# A nanobody against a bacterial kinase regulator: substitutions at the loops and framework

The landmark of this site is a histidine on a target helix, aromatic, polar and set among greasier neighbours. The target is a nucleoside diphosphate kinase regulator from bacteria, and the sequence used may be only one domain of it. The binder is a nanobody, numbered sequentially along its chain.

Target sequence: MEAKNVYITKHDLERLKKLMNDHSWEIHGKDFSIHELTDEMNRALVVSPKEIPENVITMNSRVLLREVESGRETIFWLVFPDKVSAVKNPASILSPLGTAMIGHKTGDIFTWESPEGAKQMEVLDILYQPERVGNFGL

Starting nanobody: QVQLQESGGGLVQAGGSLRLSCAASGSLSGLALIGWYRQAPGKQRELVAVILGRLIFYADSVKGRFTISRDNAKNTVYLQMDSLRPEDTAVYYCNALRYDDISRSYWGQGTQVTVSS

Predicted starting complex, target first:
Amino acid sequence: MEAKNVYITKHDLERLKKLMNDHSWEIHGKDFSIHELTDEMNRALVVSPKEIPENVITMNSRVLLREVESGRETIFWLVFPDKVSAVKNPASILSPLGTAMIGHKTGDIFTWESPEGAKQMEVLDILYQPERVGNFGL
Amino acid sequence: QVQLQESGGGLVQAGGSLRLSCAASGSLSGLALIGWYRQAPGKQRELVAVILGRLIFYADSVKGRFTISRDNAKNTVYLQMDSLRPEDTAVYYCNALRYDDISRSYWGQGTQVTVSS
């Protein structure tokens, strides 16, 4: 219910917009033109990759999550769809879990809609963030 | 095995409002209900609005007038269209895709929206 600001890099935001446009072009081909998309800025703090805090989940981050109710801990890799088959324990950005993860910080608790119902997840640690190691082009 | 059913289209005067619905049924596991597209006569199909959880994108031409939302319990995505203009006249389609394989996507049959001046 209560909205919280989440961080997203300008680079990741533009790649998400491109993904949506490319999906449409892939299906429609020559009958589709790419249009500029406007995001809903009231819910996101858009920053440069060099300005993103090191404790924020970005695209291509490896993240340790704990399911609050069960205590189960799992490392997920937040990826674009084309990398789902290339990594262990992927969360596609288009999946319910992936879309819920992006932009949260270490220590945050968020809810996502699993097939078994709503679950609460805690962000325990970000084991890898591309921006933290200077990889701004992922 | 996946069916998308659009509804809510119709004839409305300029300045009026309509609410479109897209209900998904069938084999919904692994499916992301993406959003809305439209195609006017003689025009290419264009993206109107996308909802990915907390991330919402609009085409510039509809920002501020259209609002996309989702009811997860009903597997339904809505498009509230306010301040309608004749230029919004089109067939509106909803779209879903498999989020692990975006080449597999689904479309409804479309619902006609006609905005008279």

The landmark is the target's H23. In the starting model, the binder's N95 and L97, both in CDR3, met it. CDR2 lay along the target's M20, L37 and the loop from T99 to I102, while framework residues such as Y37, Q44 and R45 reached S24, H28 and the K30 to S33 loop. The structures and the outcomes below all come from computation; no experiment has tested any of them.

## Round 1: L55F/L97T

The first round joined L55F in CDR2 to L97T in CDR3. The pair was less likely to bind, by the model, than the starting design, which stayed the working design. F55 packed against the target's I102, which L55 had only grazed. T97, however, made slight contact with H23, where L97 had packed on both H23 and L94. The whole pose also shifted, and Y37 and Q44 lost contact with F32. A smaller, more polar side chain at 97 may have given up greasy contact, but the round cannot separate the two substitutions.

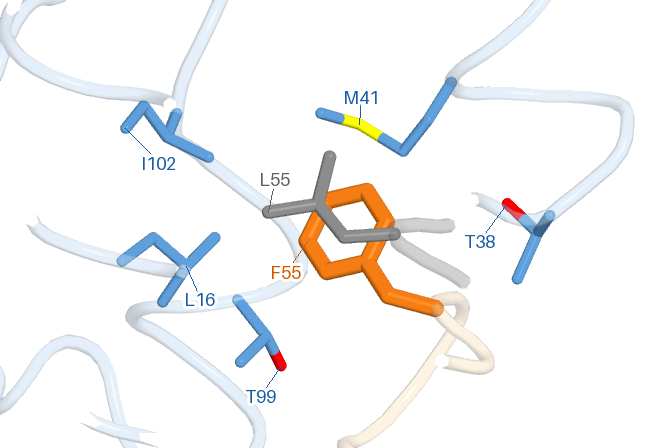
Close-up of L55F with the target's L16, T38, M41, T99 and I102; the old side chain is gray, the new one orange and the target's residues blue. In every panel, a dashed line is a polar contact in that particular model; some don't hold up in repeat predictions, and the text doesn't count them.

## Round 2: I102K/S105H

Two CDR3 substitutions came next, I102K and S105H. By the model the variant was much less likely to bind, and it was set aside. The binder's I102 had packed on the target's P81; K102 found no lasting partner. H105 did pack on H23 and I27, which S105 had only brushed, and R54 gained a hydrogen bond to H104. L52 let go of L94. Exchanging a greasy residue for a charged one may have cost more than the histidine gained, though the two were never tested apart.

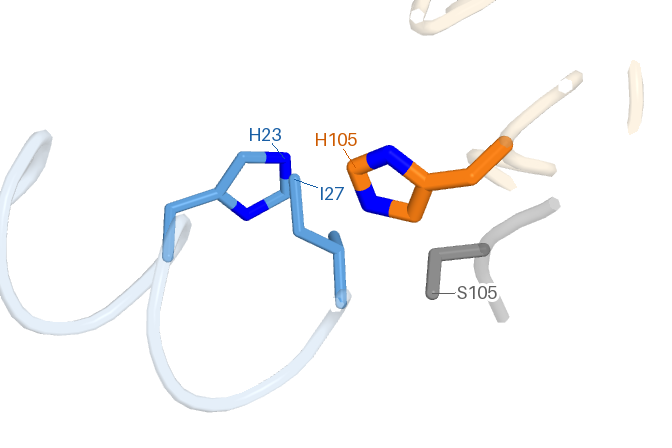
Close-up of S105H with the target's H23 and I27.

## Round 3: G53S/L55P

This round changed two neighbours in CDR2, G53S and L55P. The model made the variant much less likely to bind, so the working design stood. G53 had lain lightly against T99, and L55 against L16 and the target's I102. The variant's placement was too uncertain for its new contacts to be read. Proline restricts the backbone and serine adds a side chain where glycine has none, so either could have disturbed the loop.

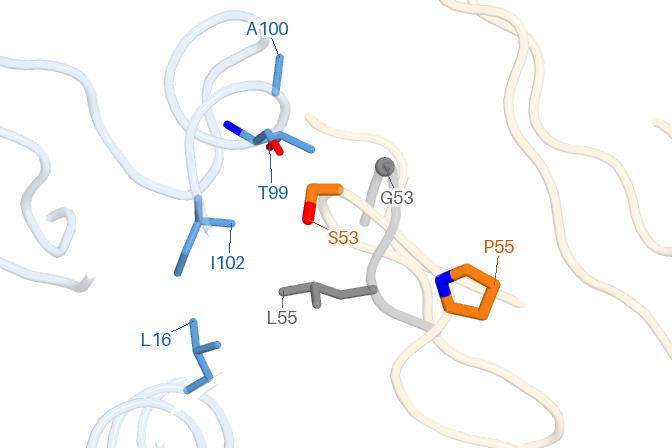
Close-up of G53S and L55P with the target's L16, T99, A100 and I102.

## Round 4: S29F/R54K/L55F

Three substitutions arrived together: S29F in CDR1, with R54K and L55F in CDR2. The variant was more likely to bind, by the model, and became the working design. S29 had touched nothing consistently; F29 packed on P96, S114 and P115. K54 kept hydrogen bonds to the backbone of A100 and I102, though it lost R54's bond to T99 and its packing on V6. F55 packed on I8 and I102. Some framework contacts disappeared, including Y37 with S24 and F32. Two added aromatic rings against largely greasy surface could plausibly explain the gain, but no single substitution can claim it.

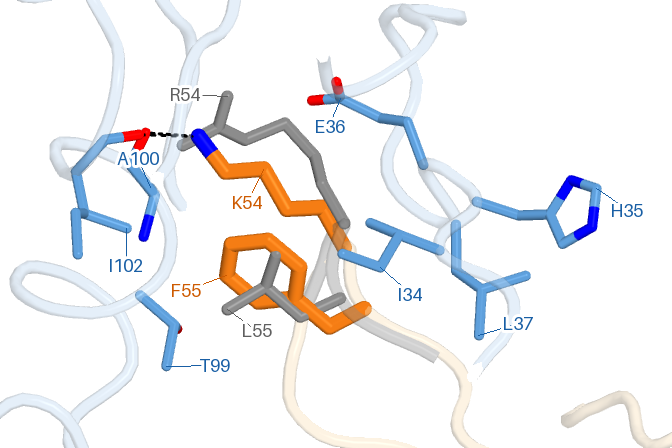
Close-up of R54K and L55F with the target's I34, H35, E36, L37, T99, A100 and I102.

## Round 5: K54Y/I102N

K54Y in CDR2 was paired with I102N in CDR3. This left the design much less likely to bind, by the model, and the working design was unchanged. Y54 packed on V6 and H104 and hydrogen-bonded to H104, but K54's bonds to the backbone of A100 and I102 were gone. At 102, asparagine held no steady contact in place of isoleucine's packing on P81. L33 and L52 also came away from L94. Lost greasy contact at 102 is one likely contributor, inseparable here from the loss of the lysine.

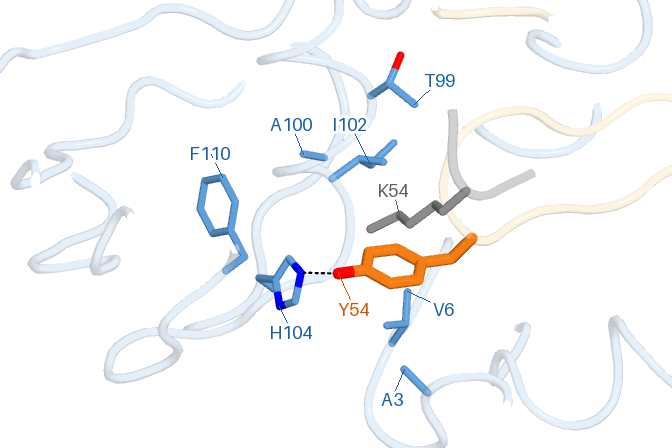
Close-up of K54Y with the target's A3, V6, T99, A100, I102, H104 and F110.

## Round 6: N95D/Y99F

Both substitutions, N95D and Y99F, fell in CDR3. The predicted chance of binding dropped sharply, and the variant was not kept. In the working design N95 had no steady partner, while Y99 packed on L94, S95 and P96. The model could not settle on a pose for the variant, so its contacts explain little. N95D adds a negative charge and Y99F removes a hydroxyl; either change, or both, might matter.

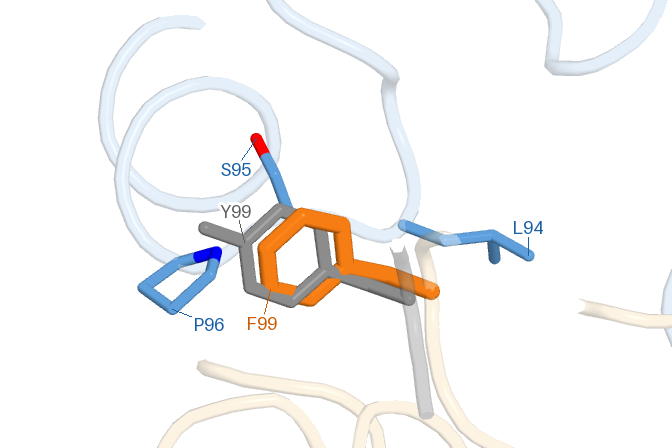
Close-up of Y99F with the target's L94, S95 and P96.

## Round 7: G53L

G53L was made alone. It was much less likely to bind, by the model, and the working design remained. The glycine in CDR2 sat close to T99 with little real contact. No trustworthy placement emerged for the leucine version. Because glycine has no side chain, a bulky one here may simply lack room.

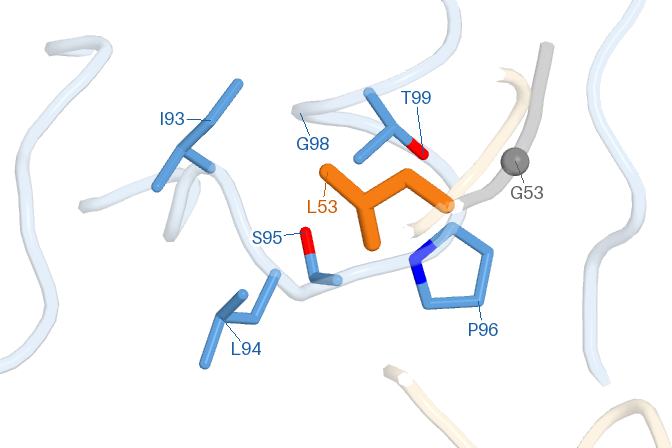
Close-up of G53L, laid onto the earlier design's pose, with the target's I93, L94, S95, P96, G98 and T99.

## Round 8: L33P/I56K

L33P in CDR1 was combined with I56K in CDR2. The variant was more likely to bind, by the model, and was carried forward. P33 still packed on M20 and L94, as L33 had. I56 had been without a steady partner, whereas K56 packed on E40. Q44 regained D31 and a hydrogen bond to S33, and E46 packed on H35. Opposite charges on K56 and E40 offer a simple possible reason, but the proline's share is unknown.

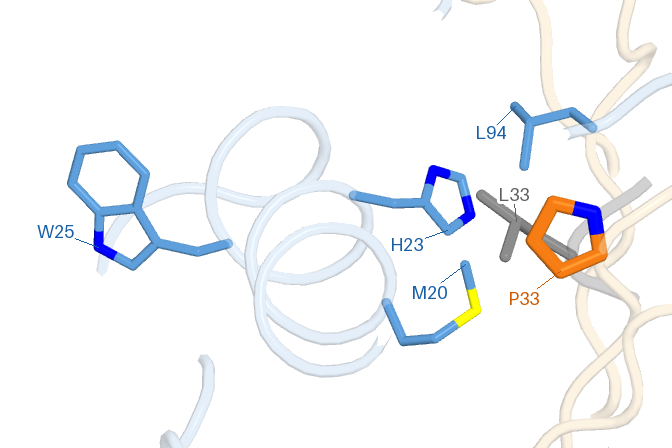
Close-up of L33P with the target's M20, H23, W25 and L94.

## Round 9: L97T

L97T returned, this time by itself. In this setting it made the design more likely to bind, by the model, and it joined the working design. L97 had packed on H23; T97 kept that packing and added a hydrogen bond to the same histidine. R45 also packed on H28, and N95 on I27. A small polar side chain probably suits H23 when it sits close enough to bond, which it had not done in the first round.

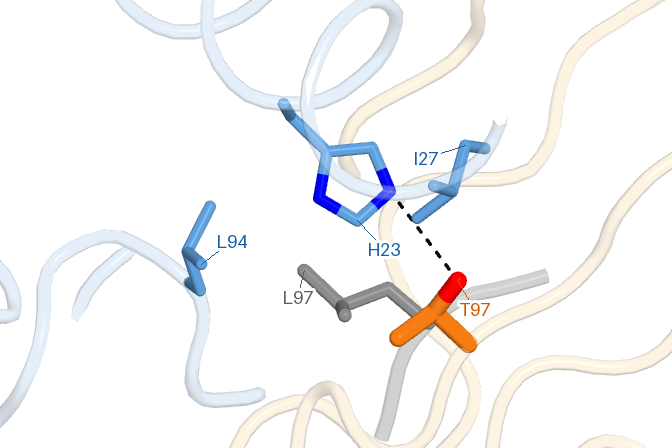
Close-up of L97T with the target's H23, I27 and L94.

## Round 10: Y99T

Y99T was another single substitution in CDR3. It was much less likely to bind, by the model, and was dropped. Y99 had packed on L94, S95 and P96; T99 kept the first two and lost P96, although F29 picked up that proline. Q44 and R45 also lost contacts with D31, F32 and H28. Threonine is smaller and has no aromatic ring, which probably left this greasy patch poorly covered.

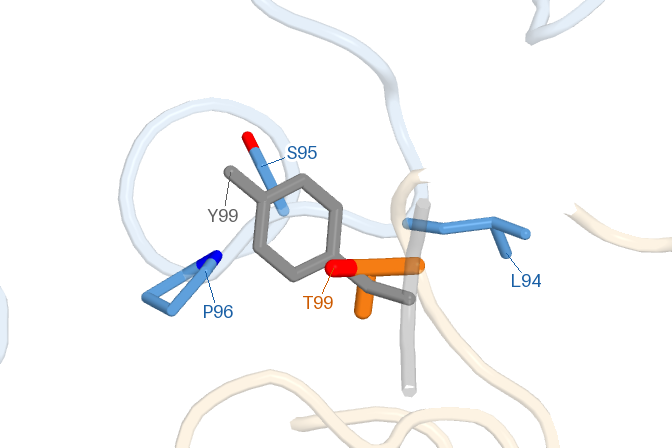
Close-up of Y99T with the target's L94, S95 and P96.

## Round 11: F57I

F57I changed one CDR2 residue. The result was much less likely to bind, by the model, so F57 stayed. The phenylalanine had packed on L13, L16, K17, M20, L37 and D39; isoleucine held only M20 and D39. New contacts, such as a hydrogen bond from N95 to H23, did not make up for it. Isoleucine is greasy too, so the loss probably reflects the missing size and ring.

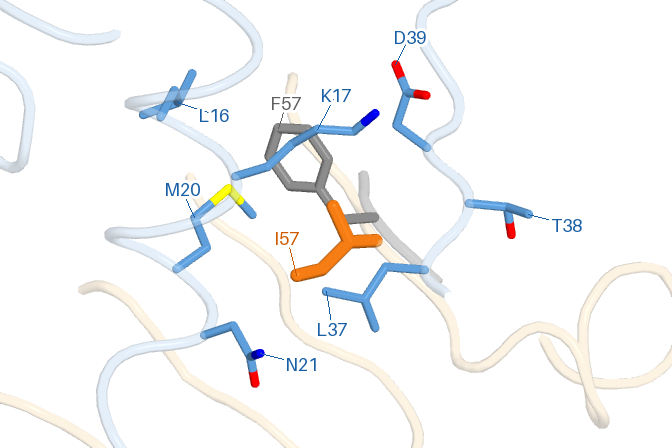
Close-up of F57I with the target's L16, K17, M20, N21, L37, T38 and D39.

## Round 12: S105T

S105T added one methyl group in CDR3. The variant was less likely to bind, by the model, and the working design held. S105 had only skimmed I27, and T105 packed on it properly. Meanwhile the binder's I102 lost H23. That loss may have outweighed the gain, though the contacts do not settle it.

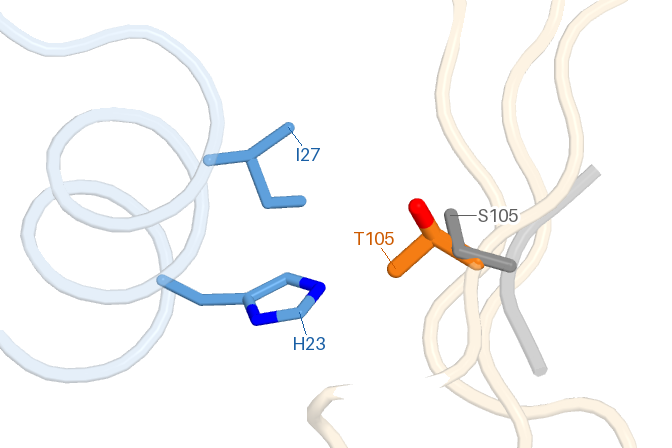
Close-up of S105T with the target's H23 and I27.

## Round 13: I102L

I102L exchanged one greasy CDR3 residue for another. Binding was about as likely as before, by the model, so the working design was kept. I102 had packed on H23, E26 and I27; L102 kept H23 and traded the others for P81 and L94. The similar size and greasiness of the two side chains probably explain the near tie.

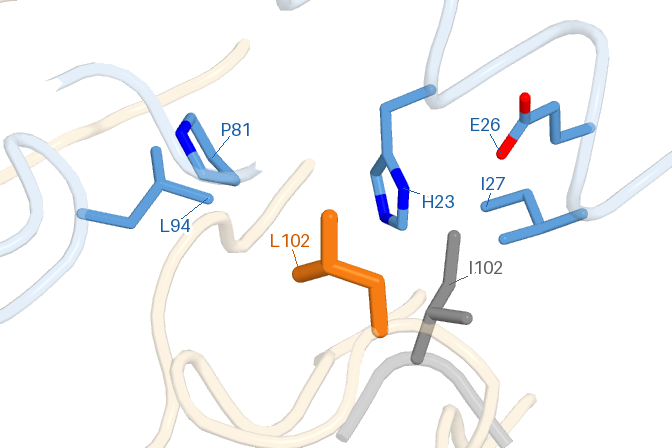
Close-up of I102L with the target's H23, E26, I27, P81 and L94.

## Round 14: K54V/F57D/Y99V

This round combined K54V and F57D in CDR2 with Y99V in CDR3. The variant was much less likely to bind, by the model, and was discarded. K54 had bonded to the backbone of T99, A100 and I102, F57 had packed on a broad patch from L13 to D39, and Y99 had covered L94 to P96. The variant had no dependable pose to compare. Valine cannot replace lysine's hydrogen bonds, and aspartate puts charge where a greasy ring had been; the blame cannot be divided.

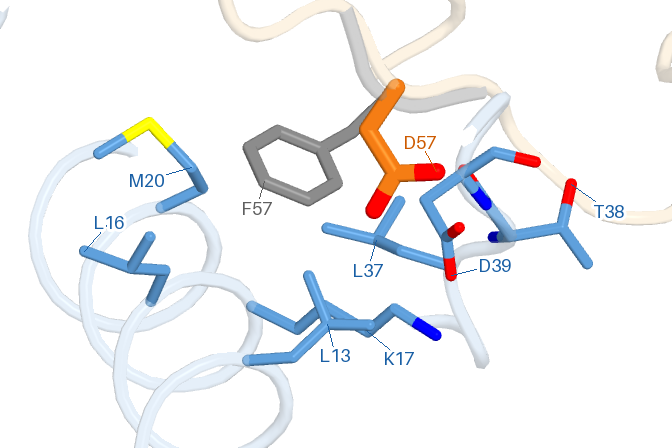
Close-up of F57D, laid onto the earlier design's pose, with the target's L13, L16, K17, M20, L37, T38 and D39.

## Round 15: P33L/Y99F

P33L restored the original CDR1 leucine, and Y99F came with it. Together they were much less likely to bind, by the model, and were not adopted. L33 kept M20 and H23 and added L94, while F99 held the same three residues as Y99. K54 lost E2 and A3, and E46 lost its hydrogen bond to H35. These changes hardly account for so large a drop; the missing tyrosine hydroxyl is a possible factor, not a demonstrated one.

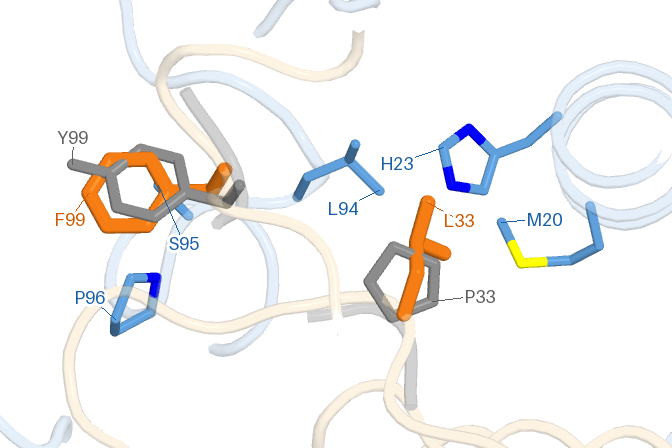
Close-up of Y99F and P33L with the target's M20, H23, L94, S95 and P96.

## Round 16: L52E/T97I/Y99F

L52E in CDR2 was joined by T97I and Y99F in CDR3. By the model this variant was much less likely to bind, and the working design did not change. L52 had packed on M20, L94 and T99, and T97 had both touched and hydrogen-bonded to H23. No reliable pose was predicted for the variant. Glutamate brings charge to a mostly greasy contact, and isoleucine cannot make threonine's side-chain hydrogen bond, but the effects remain entangled.

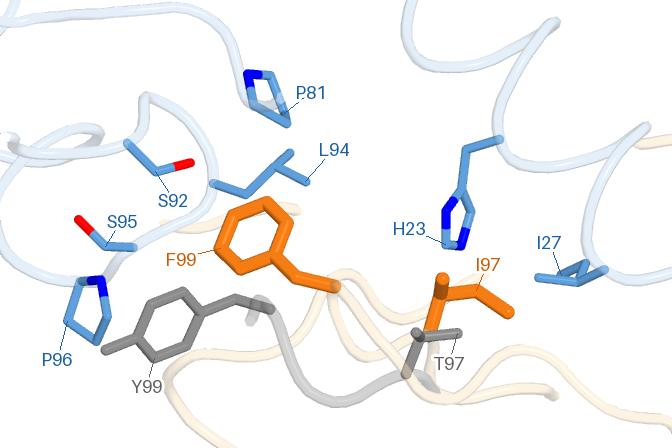
Close-up of Y99F and T97I, laid onto the earlier design's pose, with the target's H23, I27, P81, S92, L94, S95 and P96.

## Round 17: G53Q/K56R/T97L

G53Q and K56R in CDR2 were tried with T97L in CDR3. The variant was much less likely to bind, by the model, and was rejected. Q53 packed on T99, and R56 stayed on E40 with its positive charge intact. L97 packed on W25 instead of H23, losing the hydrogen bond, and Y37 lost S24. The lost polar contact at H23 may have contributed, but a side chain at 53 is an equally open suspect.

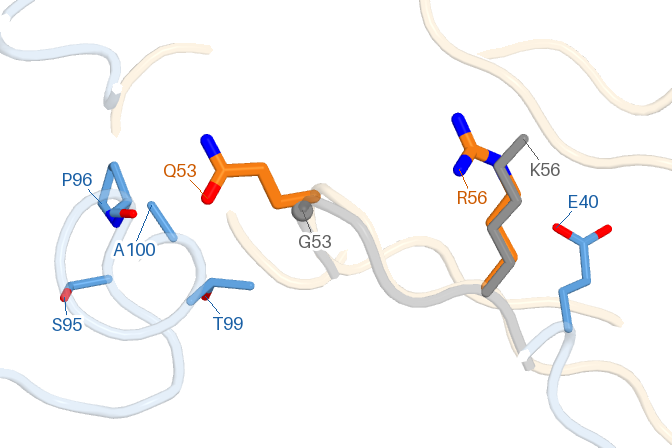
Close-up of K56R and G53Q with the target's E40, S95, P96, T99 and A100.

## The design that stood

The best design was the one reached in round 9, carrying S29F, L33P, R54K, L55F, I56K and L97T. By the model, it is much more likely to bind than the starting nanobody.

Best nanobody: QVQLQESGGGLVQAGGSLRLSCAASGSLFGLAPIGWYRQAPGKQRELVAVILGKFKFYADSVKGRFTISRDNAKNTVYLQMDSLRPEDTAVYYCNATRYDDISRSYWGQGTQVTVSS

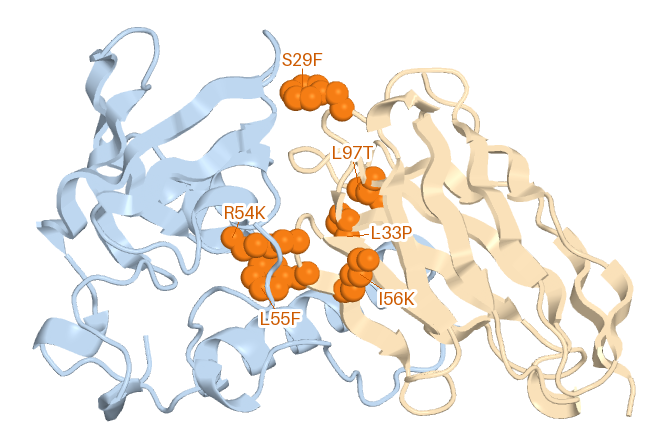
The whole final complex, with the target pale blue, the binder pale orange and the side chains that differ from the start shown as orange spheres.

## What this target wants from a binder

The predictions favor a large aromatic residue at 57, spread over the target's L13, L16, M20 and L37. Isoleucine alone fared much worse there. They also favor tyrosine at 99, against L94, S95 and P96. Threonine alone was much worse, and every variant containing phenylalanine or valine also fell, though always with other changes.

Position 97 favors a small side chain that can hydrogen-bond to H23. Threonine helped once the rest of the interface was in place, but not in its first pairing. At 102 a greasy residue looks best: isoleucine and leucine were nearly equal, while lysine and asparagine appeared only in losing pairs. Position 105 seems best left as serine.

In CDR2, glycine at 53 is the cautious choice, since leucine alone was much worse and serine and glutamine appeared only in failed combinations. Lysine at 54, reaching the backbone of T99, A100 and I102, and phenylalanine at 55, against I8 and the target's I102, belong to the favored design, as does F29 beside P96, S114 and P115. Their separate contributions are unresolved. The same holds for P33 and for K56, whose positive charge faces E40.

The main things to avoid, by these predictions, are shrinking the aromatics at 57 and 99 and filling the space at glycine 53. Placing charge or polarity on the greasy contacts made by 52, 57 and 102 also looks risky, although those substitutions were never tested alone.